# Reshaping a minibinder against a bacterial phosphodiesterase

Our starting design is a 71-residue minibinder that sits against a bacterial glycerophosphodiester phosphodiesterase, using a helix, a strand and a long loop. Both the structures and the binding outcomes here are computed predictions, not measurements.

Target: MDHSSVTVRRHDTSSTRRGRATAGPSGHRDPVIIQSFETSNLRELDSMIDVPLAQLVDASGGPADLPGTTYASMLTPAGLAEVATYADGLGANKYVVIPRGATTPTAVVDDAHAEGLVVHVWTMRRENQFMDARFRRGTDPNAPGDLAAEVRVFLDAGVDGLFADHPDVAVRALASWLD

Starting binder: MRLIMKDGIPVIQVKFDDIEEVVEFVEKLVEKGIEPVVDVETDPTSITVELIFKDGPAFLIPVDPDNPFNF

Co-folded model of the target and the binder:
Amino acid sequence: MDHSSVTVRRHDTSSTRRGRATAGPSGHRDPVIIQSFETSNLRELDSMIDVPLAQLVDASGGPADLPGTTYASMLTPAGLAEVATYADGLGANKYVVIPRGATTPTAVVDDAHAEGLVVHVWTMRRENQFMDARFRRGTDPNAPGDLAAEVRVFLDAGVDGLFADHPDVAVRALASWLD
Amino acid sequence: MRLIMKDGIPVIQVKFDDIEEVVEFVEKLVEKGIEPVVDVETDPTSITVELIFKDGPAFLIPVDPDNPFNF
């Protein structure tokens, strides 16, 4: 009779993961998140606990529990589809999303979103030495760079969250971007 | 449970013998409304958990303030 209602319901159930949510004291949904650079502990936790899980990925190397695997290979569409079988999110080194010297993002955020993975980037740090050249101010590696501009570029790339060492600047940049 | 310094940042570290202990620990955090990001590292002899709190260094800022982690 009506296969399209099955398709619509499939969209509701085709999220490969049940919602992992906790309620904070005010009734606000602030989840506990578990994350790891390894894979097998996340796969095991997926069967055991109902909190969001995130696969951490670095710009080089690979997970210690899979010596033949690189983070780069996990970031291909096939790799992200595999991550989505056991995780709810991707916690990415920022240079995986926008490499040094690049002006446009890679496909990683879009490809992760296509698999239903949220994307967090790490780490927004205030000092010049922690930024790509275009965000730096002056030549002192320990002086503050243009953190607000960097945050804005990653928000434009579509990330769902940012780890920040100086959250006051990042929060203000986010608030401005949302306007 | 102990407080350690990593790159000048205080981190709460807890070590466990197996993953079931980690599950119990995280379930207690959820029960008490404690909302850290939990980093897990597995060695052949132990599992190390490190906690990142919202008011500490390396704070996670969600882009959607009304539904910050809609997993």
């Amino acid at each position: 009779m009506d296969h399209s209602s099955v398709t619509v319901r499939r969209h509701d159930t085709s999220s490969t993961r049940r919602g992992r949510a906790t309620a904070g004291p005010s009734g606000h949904r602030d989840p506990v998140i578990i994350q790891s650079f390894e894979t097998s502990n996340l796969r095991e936790l997926d069967s055991m606990i109902d909190v969001p899980l995130a696969q951490l990925v670095d710009a080089s190397g690979g997970p210690a529990d899979l010596p033949g695997t690189t983070y780069a290979s996990m970031l291909t569409p096939a790799g992200l589809a595999e991550v989505a079988t056991y995780a709810d999110g991707l916690g990415a080194n920022k240079y995986v999303v926008i490499p040094r010297g690049a002006t446009t993002p890679t496909a990683v955020v879009d490809d992760a979103h296509a698999e239903g993975l949220v994307v967090h980037v790490w780490t927004m740090r205030r000092e010049n030495q922690f930024m790509d050249a275009r965000f730096r101010r002056g030549t002192d590696p320990n002086a503050p760079g243009d953190l607000a501009a960097e945050v804005r570029v990653f928000l434009d790339a579509g990330v769902d969250g940012l780890f920040a060492d100086h959250p006051d600047v990042a929060v203000r940049a986010l608030a401005s971007w949302l306007d | 449970m102990r407080l350690i310094m990593k790159d000048g940042i205080p981190v709460i570290q807890v070590k466990f013998d197996d993953i079931e202990e980690v599950v119990e620990f995280v379930e207690k955090l959820v029960e008490k409304g404690i909302e850290p990001v939990v980093d897990v590292e597995t060695d052949p002899t132990s599992i190390t958990v490190e906690l990142i709190f919202k008011d500490g260094p390396a704070f996670l800022i969600p882009v959607d303030p009304d539904n910050p982690f809609n997993f």

The binder's first helix lays Ile19, Val23 and Val26 on a hydrophobic patch formed by target Ile34, Leu45, Met48 and Ile49. Its third strand pairs backbone to backbone with the target strand around Ile33 and Gln35. The loop sets Leu60 and Ile61 beside target Leu162 and finishes with Phe69 and Phe71 near target His120.

Each round tests replacements on the incumbent, the best design so far.

## Round 1: D66E

Were the binder to take on D66E, the predicted result would be a loss of binding. Binder Asp66 only grazes target His28, and the longer glutamate finds no stable partner. The pose shifts, and binder Asp39 and Val40 lose their packing on target Gln35 and Ile34, though other contacts form. The local change does little to explain this rearrangement.

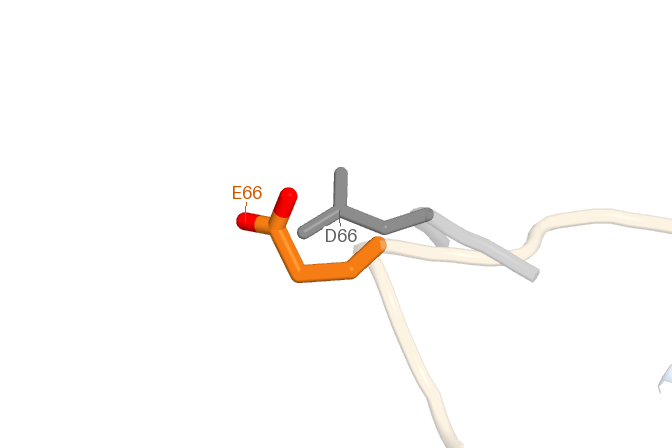
D66E, with no target residue near enough to draw; close-ups show the old side chain in gray, the new in orange and target residues in blue. Throughout, dashed lines are the polar contacts of just the one model drawn; the text follows the consensus of the predictions, so the two can differ.

## Round 2: I61F

The I61F variant is predicted to bind more loosely than the incumbent. Binder Ile61 packs against target Pro167, Ala170 and Val171. Phenylalanine keeps these contacts and adds target Ala164, but the binder moves and its Ala58 loses a hydrogen bond to target Asp165. The ring may be too bulky to fit without displacing the loop.

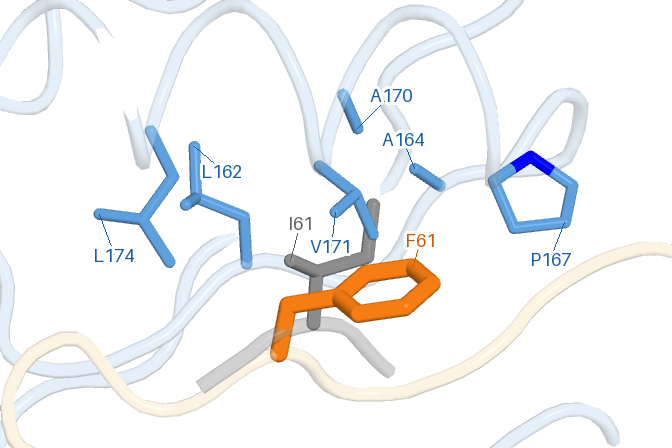
I61F beside target Leu162, Ala164, Pro167, Ala170 and Val171.

## Round 3: I52Q

Predicted affinity after I52Q is essentially unchanged. Binder Ile52, on the fourth strand, brushes target Gln35, and glutamine brushes Phe163 as well. Such a marginal position seems to tolerate a polar side chain. The binder's Ala58 bond to target Asp165 disappears again, so that loss alone probably does not explain the previous round.

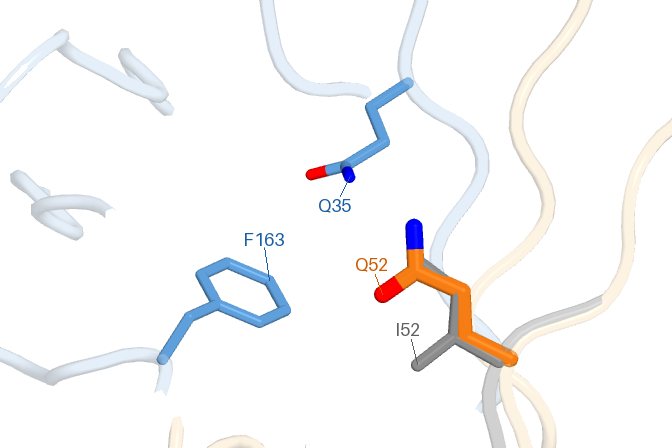
I52Q near target Gln35 and Phe163.

## Round 4: I19A

In terms of modelled binding, I19A is a large step backward. Binder Ile19 packs on target Glu44, Leu45 and Met48; with alanine, no reliable pose emerges. A lone methyl group presumably cannot cover this patch, leaving the helix poorly anchored.

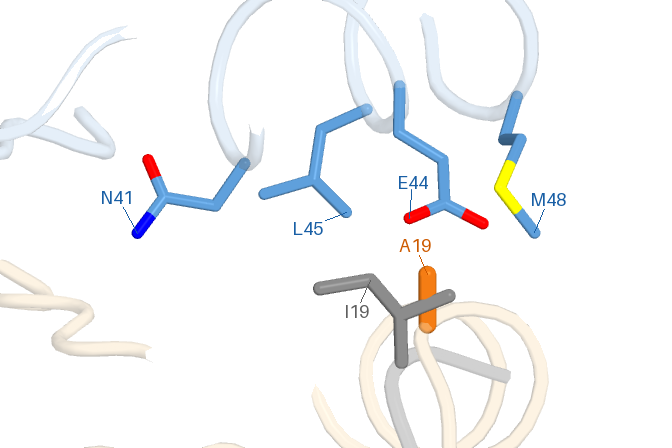
I19A with target Asn41, Glu44, Leu45 and Met48.

## Round 5: E41P

With E41P, the expected result is a severe loss of binding. Binder Glu41 has only glancing contact with target Glu38 and Asn41, yet the variant cannot be placed with confidence. The likely trouble is the backbone: proline has no amide hydrogen and would distort the strand that pairs with the target.

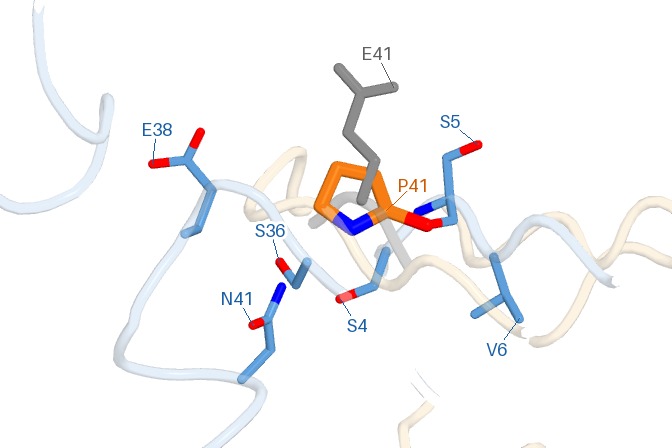
E41P near target Ser36, Glu38 and Asn41.

## Round 6: E41Y + T42S + D66E + F71M

This combination is predicted to bind more tightly, and it becomes the incumbent. Binder Tyr41 packs on target His3 and hydrogen-bonds to its backbone, contacts the glutamate lacked. Ser42 preserves the threonine's bonds to target Glu38 and Asn41, while Glu66 remains peripheral.

Binder Met71 keeps only target Asp88 from the site Phe71 occupied. In the shifted pose, binder Phe69 takes over, adding target Pro52, Asp88 and Val118. No single replacement can claim the gain, and the set includes D66E, which was unfavorable alone.

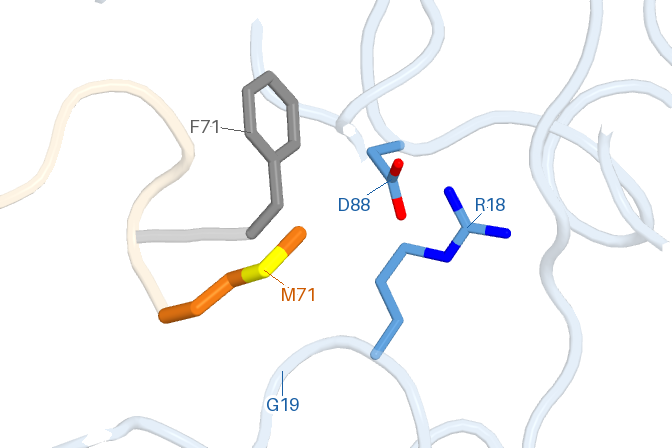
F71M with target Arg18, Gly19 and Asp88, the old binder laid onto the new pose.

## Round 7: R2Q + D7S + E35D + P62T

Computed affinity after these replacements is sharply reduced, and no dependable pose remains. In the incumbent, binder Arg2 has no steady partner, while Asp7 and Pro62 sit at the fringe. Binder Glu35 rests on target Asp30 and Pro31, and aspartate would retain its like charge near Asp30. These modest contacts do not reveal a culprit.

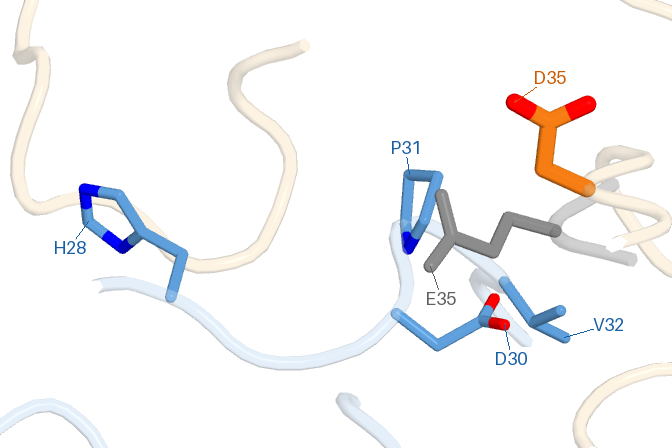
E35D beside target His28, Asp30, Pro31 and Val32.

## Round 8: N67K

For predicted binding, N67K is neither a gain nor a loss. The pose moves, but neither asparagine nor lysine at this binder loop position holds a target contact, so the added charge apparently has little to act on.

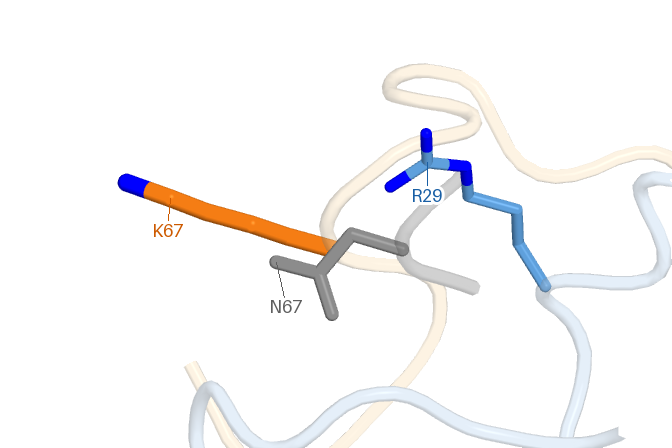
N67K near target Arg29.

## Round 9: V38Y

Were the binder to adopt V38Y, its predicted binding would fall steeply. Binder Val38 sits midway along the paired strand, making backbone hydrogen bonds to target Ile33 and Gln35 and packing on Ile34. Tyrosine yields no convincing pose, plausibly because its ring crowds the strands apart.

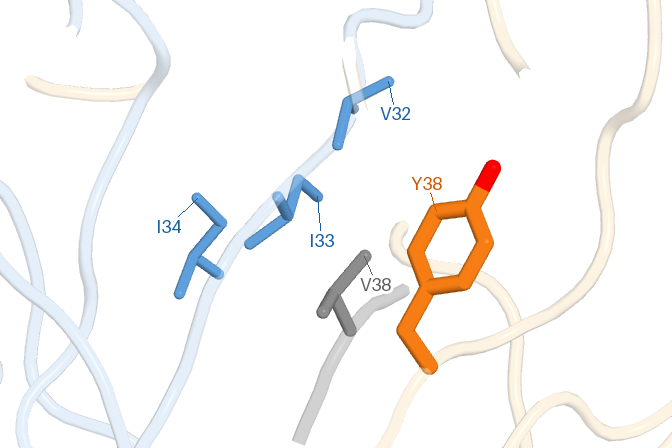
V38Y with target Val32, Ile33 and Ile34, the variant laid onto the earlier design's pose.

## Round 10: F59L

The F59L variant is expected to be a looser binder than the incumbent. Leucine keeps this loop position's backbone bond to target Ala164 and even adds packing on Pro167, so the contacts do not account for the decline.

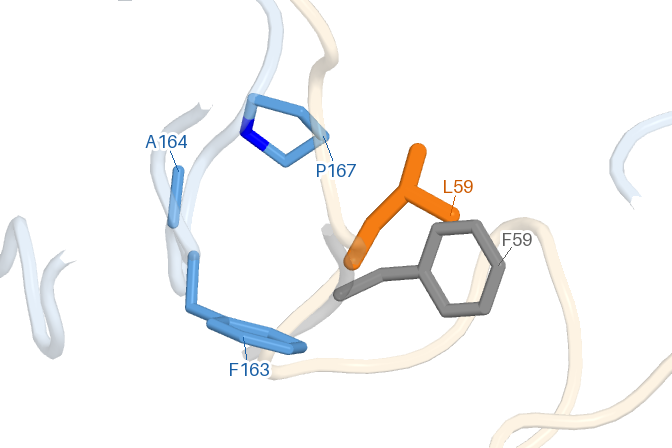
F59L beside target Phe163, Ala164 and Pro167.

## Round 11: V38T

Expected affinity after V38T is greatly reduced, with no trustworthy pose. Threonine is about valine's size but puts a hydroxyl where the binder packs on target Ile34. Taken with the tyrosine result, this suggests the position needs to be both compact and nonpolar.

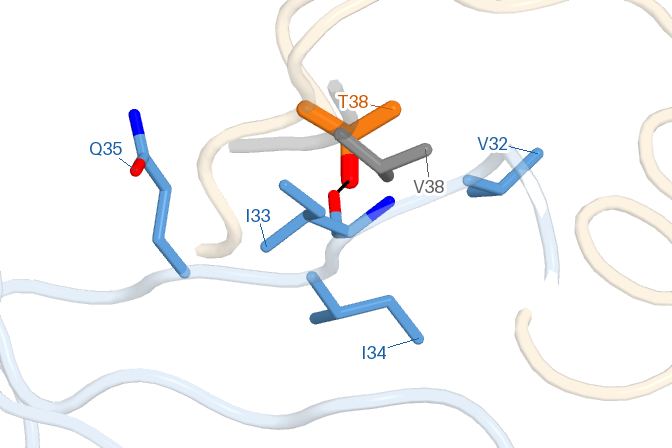
V38T against target Val32, Ile33, Ile34 and Gln35.

## Round 12: V40L

In modelled binding, V40L is level with the incumbent. Leucine retains the binder strand's hydrogen bonds to target Gln35 and Ser36 and adds packing on Ile34 and Asn41, while binder Glu35 slips off target Asp30. There seems to be room for the extra carbon but no reward, so valine stays.

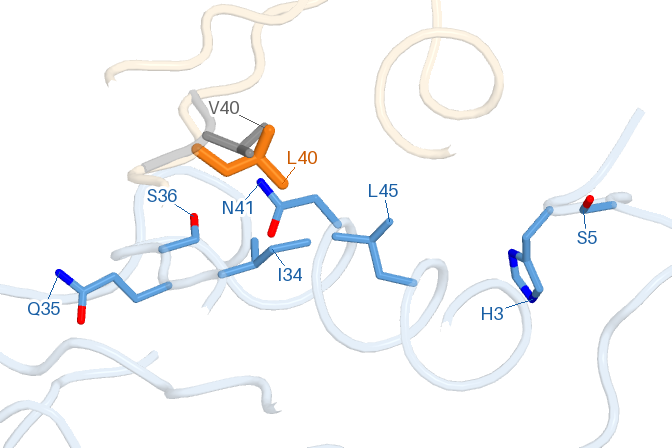
V40L among target Ile34, Gln35, Ser36, Asn41 and Leu45.

## Round 13: I19L + V26M + N67E + F69W

Were the binder to take these on together, the predicted result would be a major loss of binding, with no credible pose. Apart from Asn67, each replaced residue fills a hydrophobic site: binder Ile19 on target Leu45 and Met48, Val26 on target Val32, Ile34 and Ile49, and Phe69 around target Val118 and His120. Changed shape or added bulk could spoil any of these fits, but the effects cannot be separated.

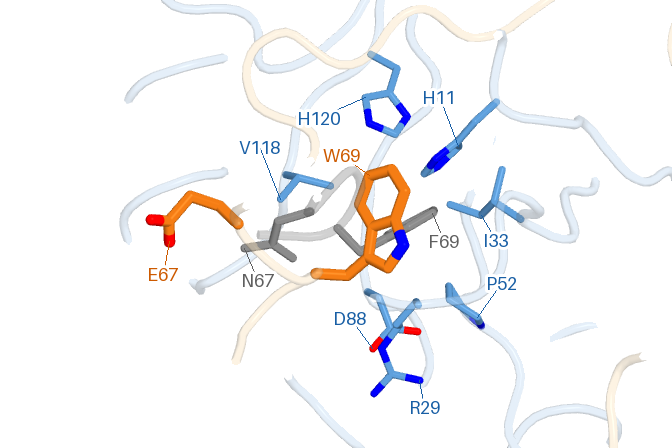
F69W and N67E with target Arg29, Ile33, Pro52, Asp88, Val118 and His120.

## Round 14: L60T

The L60T variant is predicted to bind far more loosely than the incumbent. Binder Leu60 packs against target His120, Gly161, Leu162 and Phe163, a site that threonine merely skims. The pose shifts, and binder Pro36 loses its backbone bond to target Ile33. A short, polar side chain probably leaves this pocket underfilled.

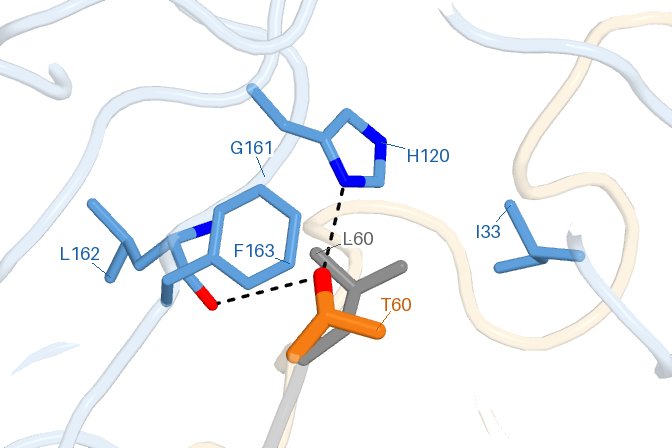
L60T with target Ile33, His120, Gly161, Leu162 and Phe163.

## Round 15: P36A

Predicted affinity after P36A is greatly improved, and this variant becomes the incumbent. Binder Pro36, at the start of the paired strand, makes a backbone bond to target Ile33. Alanine keeps it and adds one to target Pro31. The likely reason is that alanine supplies the amide hydrogen proline lacks, extending the pairing. As the pose adjusts, binder Val30 also packs on target Pro31, and binder Met71 reaches target Ile33.

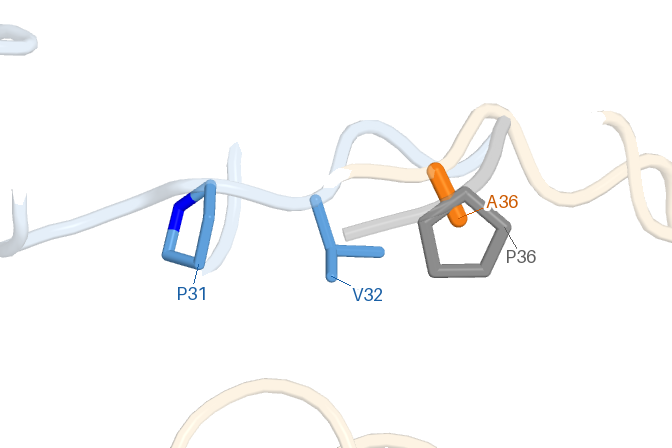
P36A beside target Pro31 and Val32.

## Round 16: G56N

In terms of predicted binding, G56N is an improvement, and it is carried forward. Neither residue at this binder position holds a target contact. Nearby, binder Pro57 gains packing on target Pro167, while binder Ala58 gives up a backbone bond to target Ala164. Replacing a flexible glycine may help indirectly by reshaping the loop.

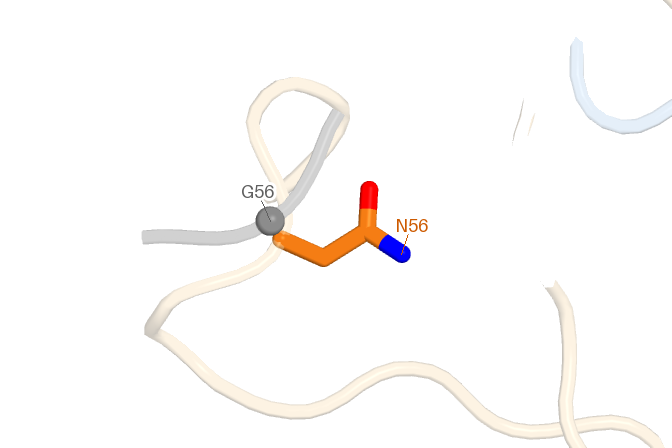
G56N, with no target residue close enough to draw.

## Round 17: V23R + I52S + A58D + P62A

With this set, the expected result is a loss of binding. Binder Arg23 still packs on target Met48 and Ile49, but brings a charge to a hydrophobic patch. Asp58 trades backbone bonds to target Arg10 and His11 for one to Ala164, and lies against the similarly acidic target Asp165. Ser52 loses a faint contact, and Ala62 stays marginal. Either new charge could be costly, though neither is tested alone.

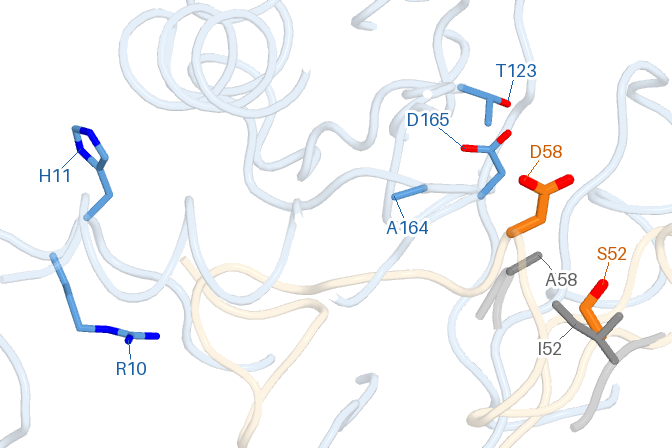
A58D and I52S near target Arg10, His11, Ala164 and Asp165.

## The best design

The round 16 design finishes on top, carrying P36A + E41Y + T42S + G56N + D66E + F71M. Its modelled interface is confident, and it is predicted to bind far better than the start.

Final binder: MRLIMKDGIPVIQVKFDDIEEVVEFVEKLVEKGIEAVVDVYSDPTSITVELIFKDNPAFLIPVDPENPFNM

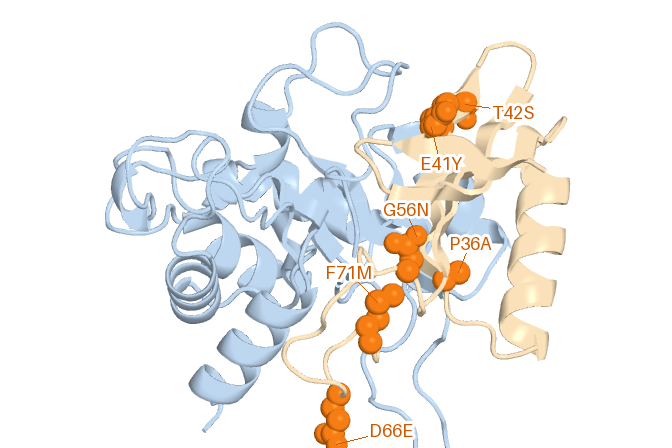
The final complex, with the target pale blue, the binder pale orange and side chains that differ from the start as orange spheres.

## What this target wants

The predictions favor a binder strand that pairs with the target's backbone from Pro31 to Gln35. Alanine suits binder position 36, and compact, nonpolar valine suits 38, while 40 accepts valine or leucine. Tyrosine at 41 reaches target His3, although its benefit is never isolated.

They also favor well-fitted hydrophobic side chains on either side of that strand: binder Ile19 on target Leu45 and Met48, Leu60 against target His120 and Phe163, and Ile61 on target Pro167 and Val171. Binder Val23, Val26 and Phe69 fill further nonpolar sites, but are only ever replaced in groups. In the loop, phenylalanine is preferred to leucine at 59, and asparagine to glycine at 56. Binder positions 52 and 67 tolerate the polar replacements tried singly.

The models argue against proline at binder positions 36 and 41, bulk or polarity at 38, smaller side chains at 19 and 60, and an aromatic ring at 61.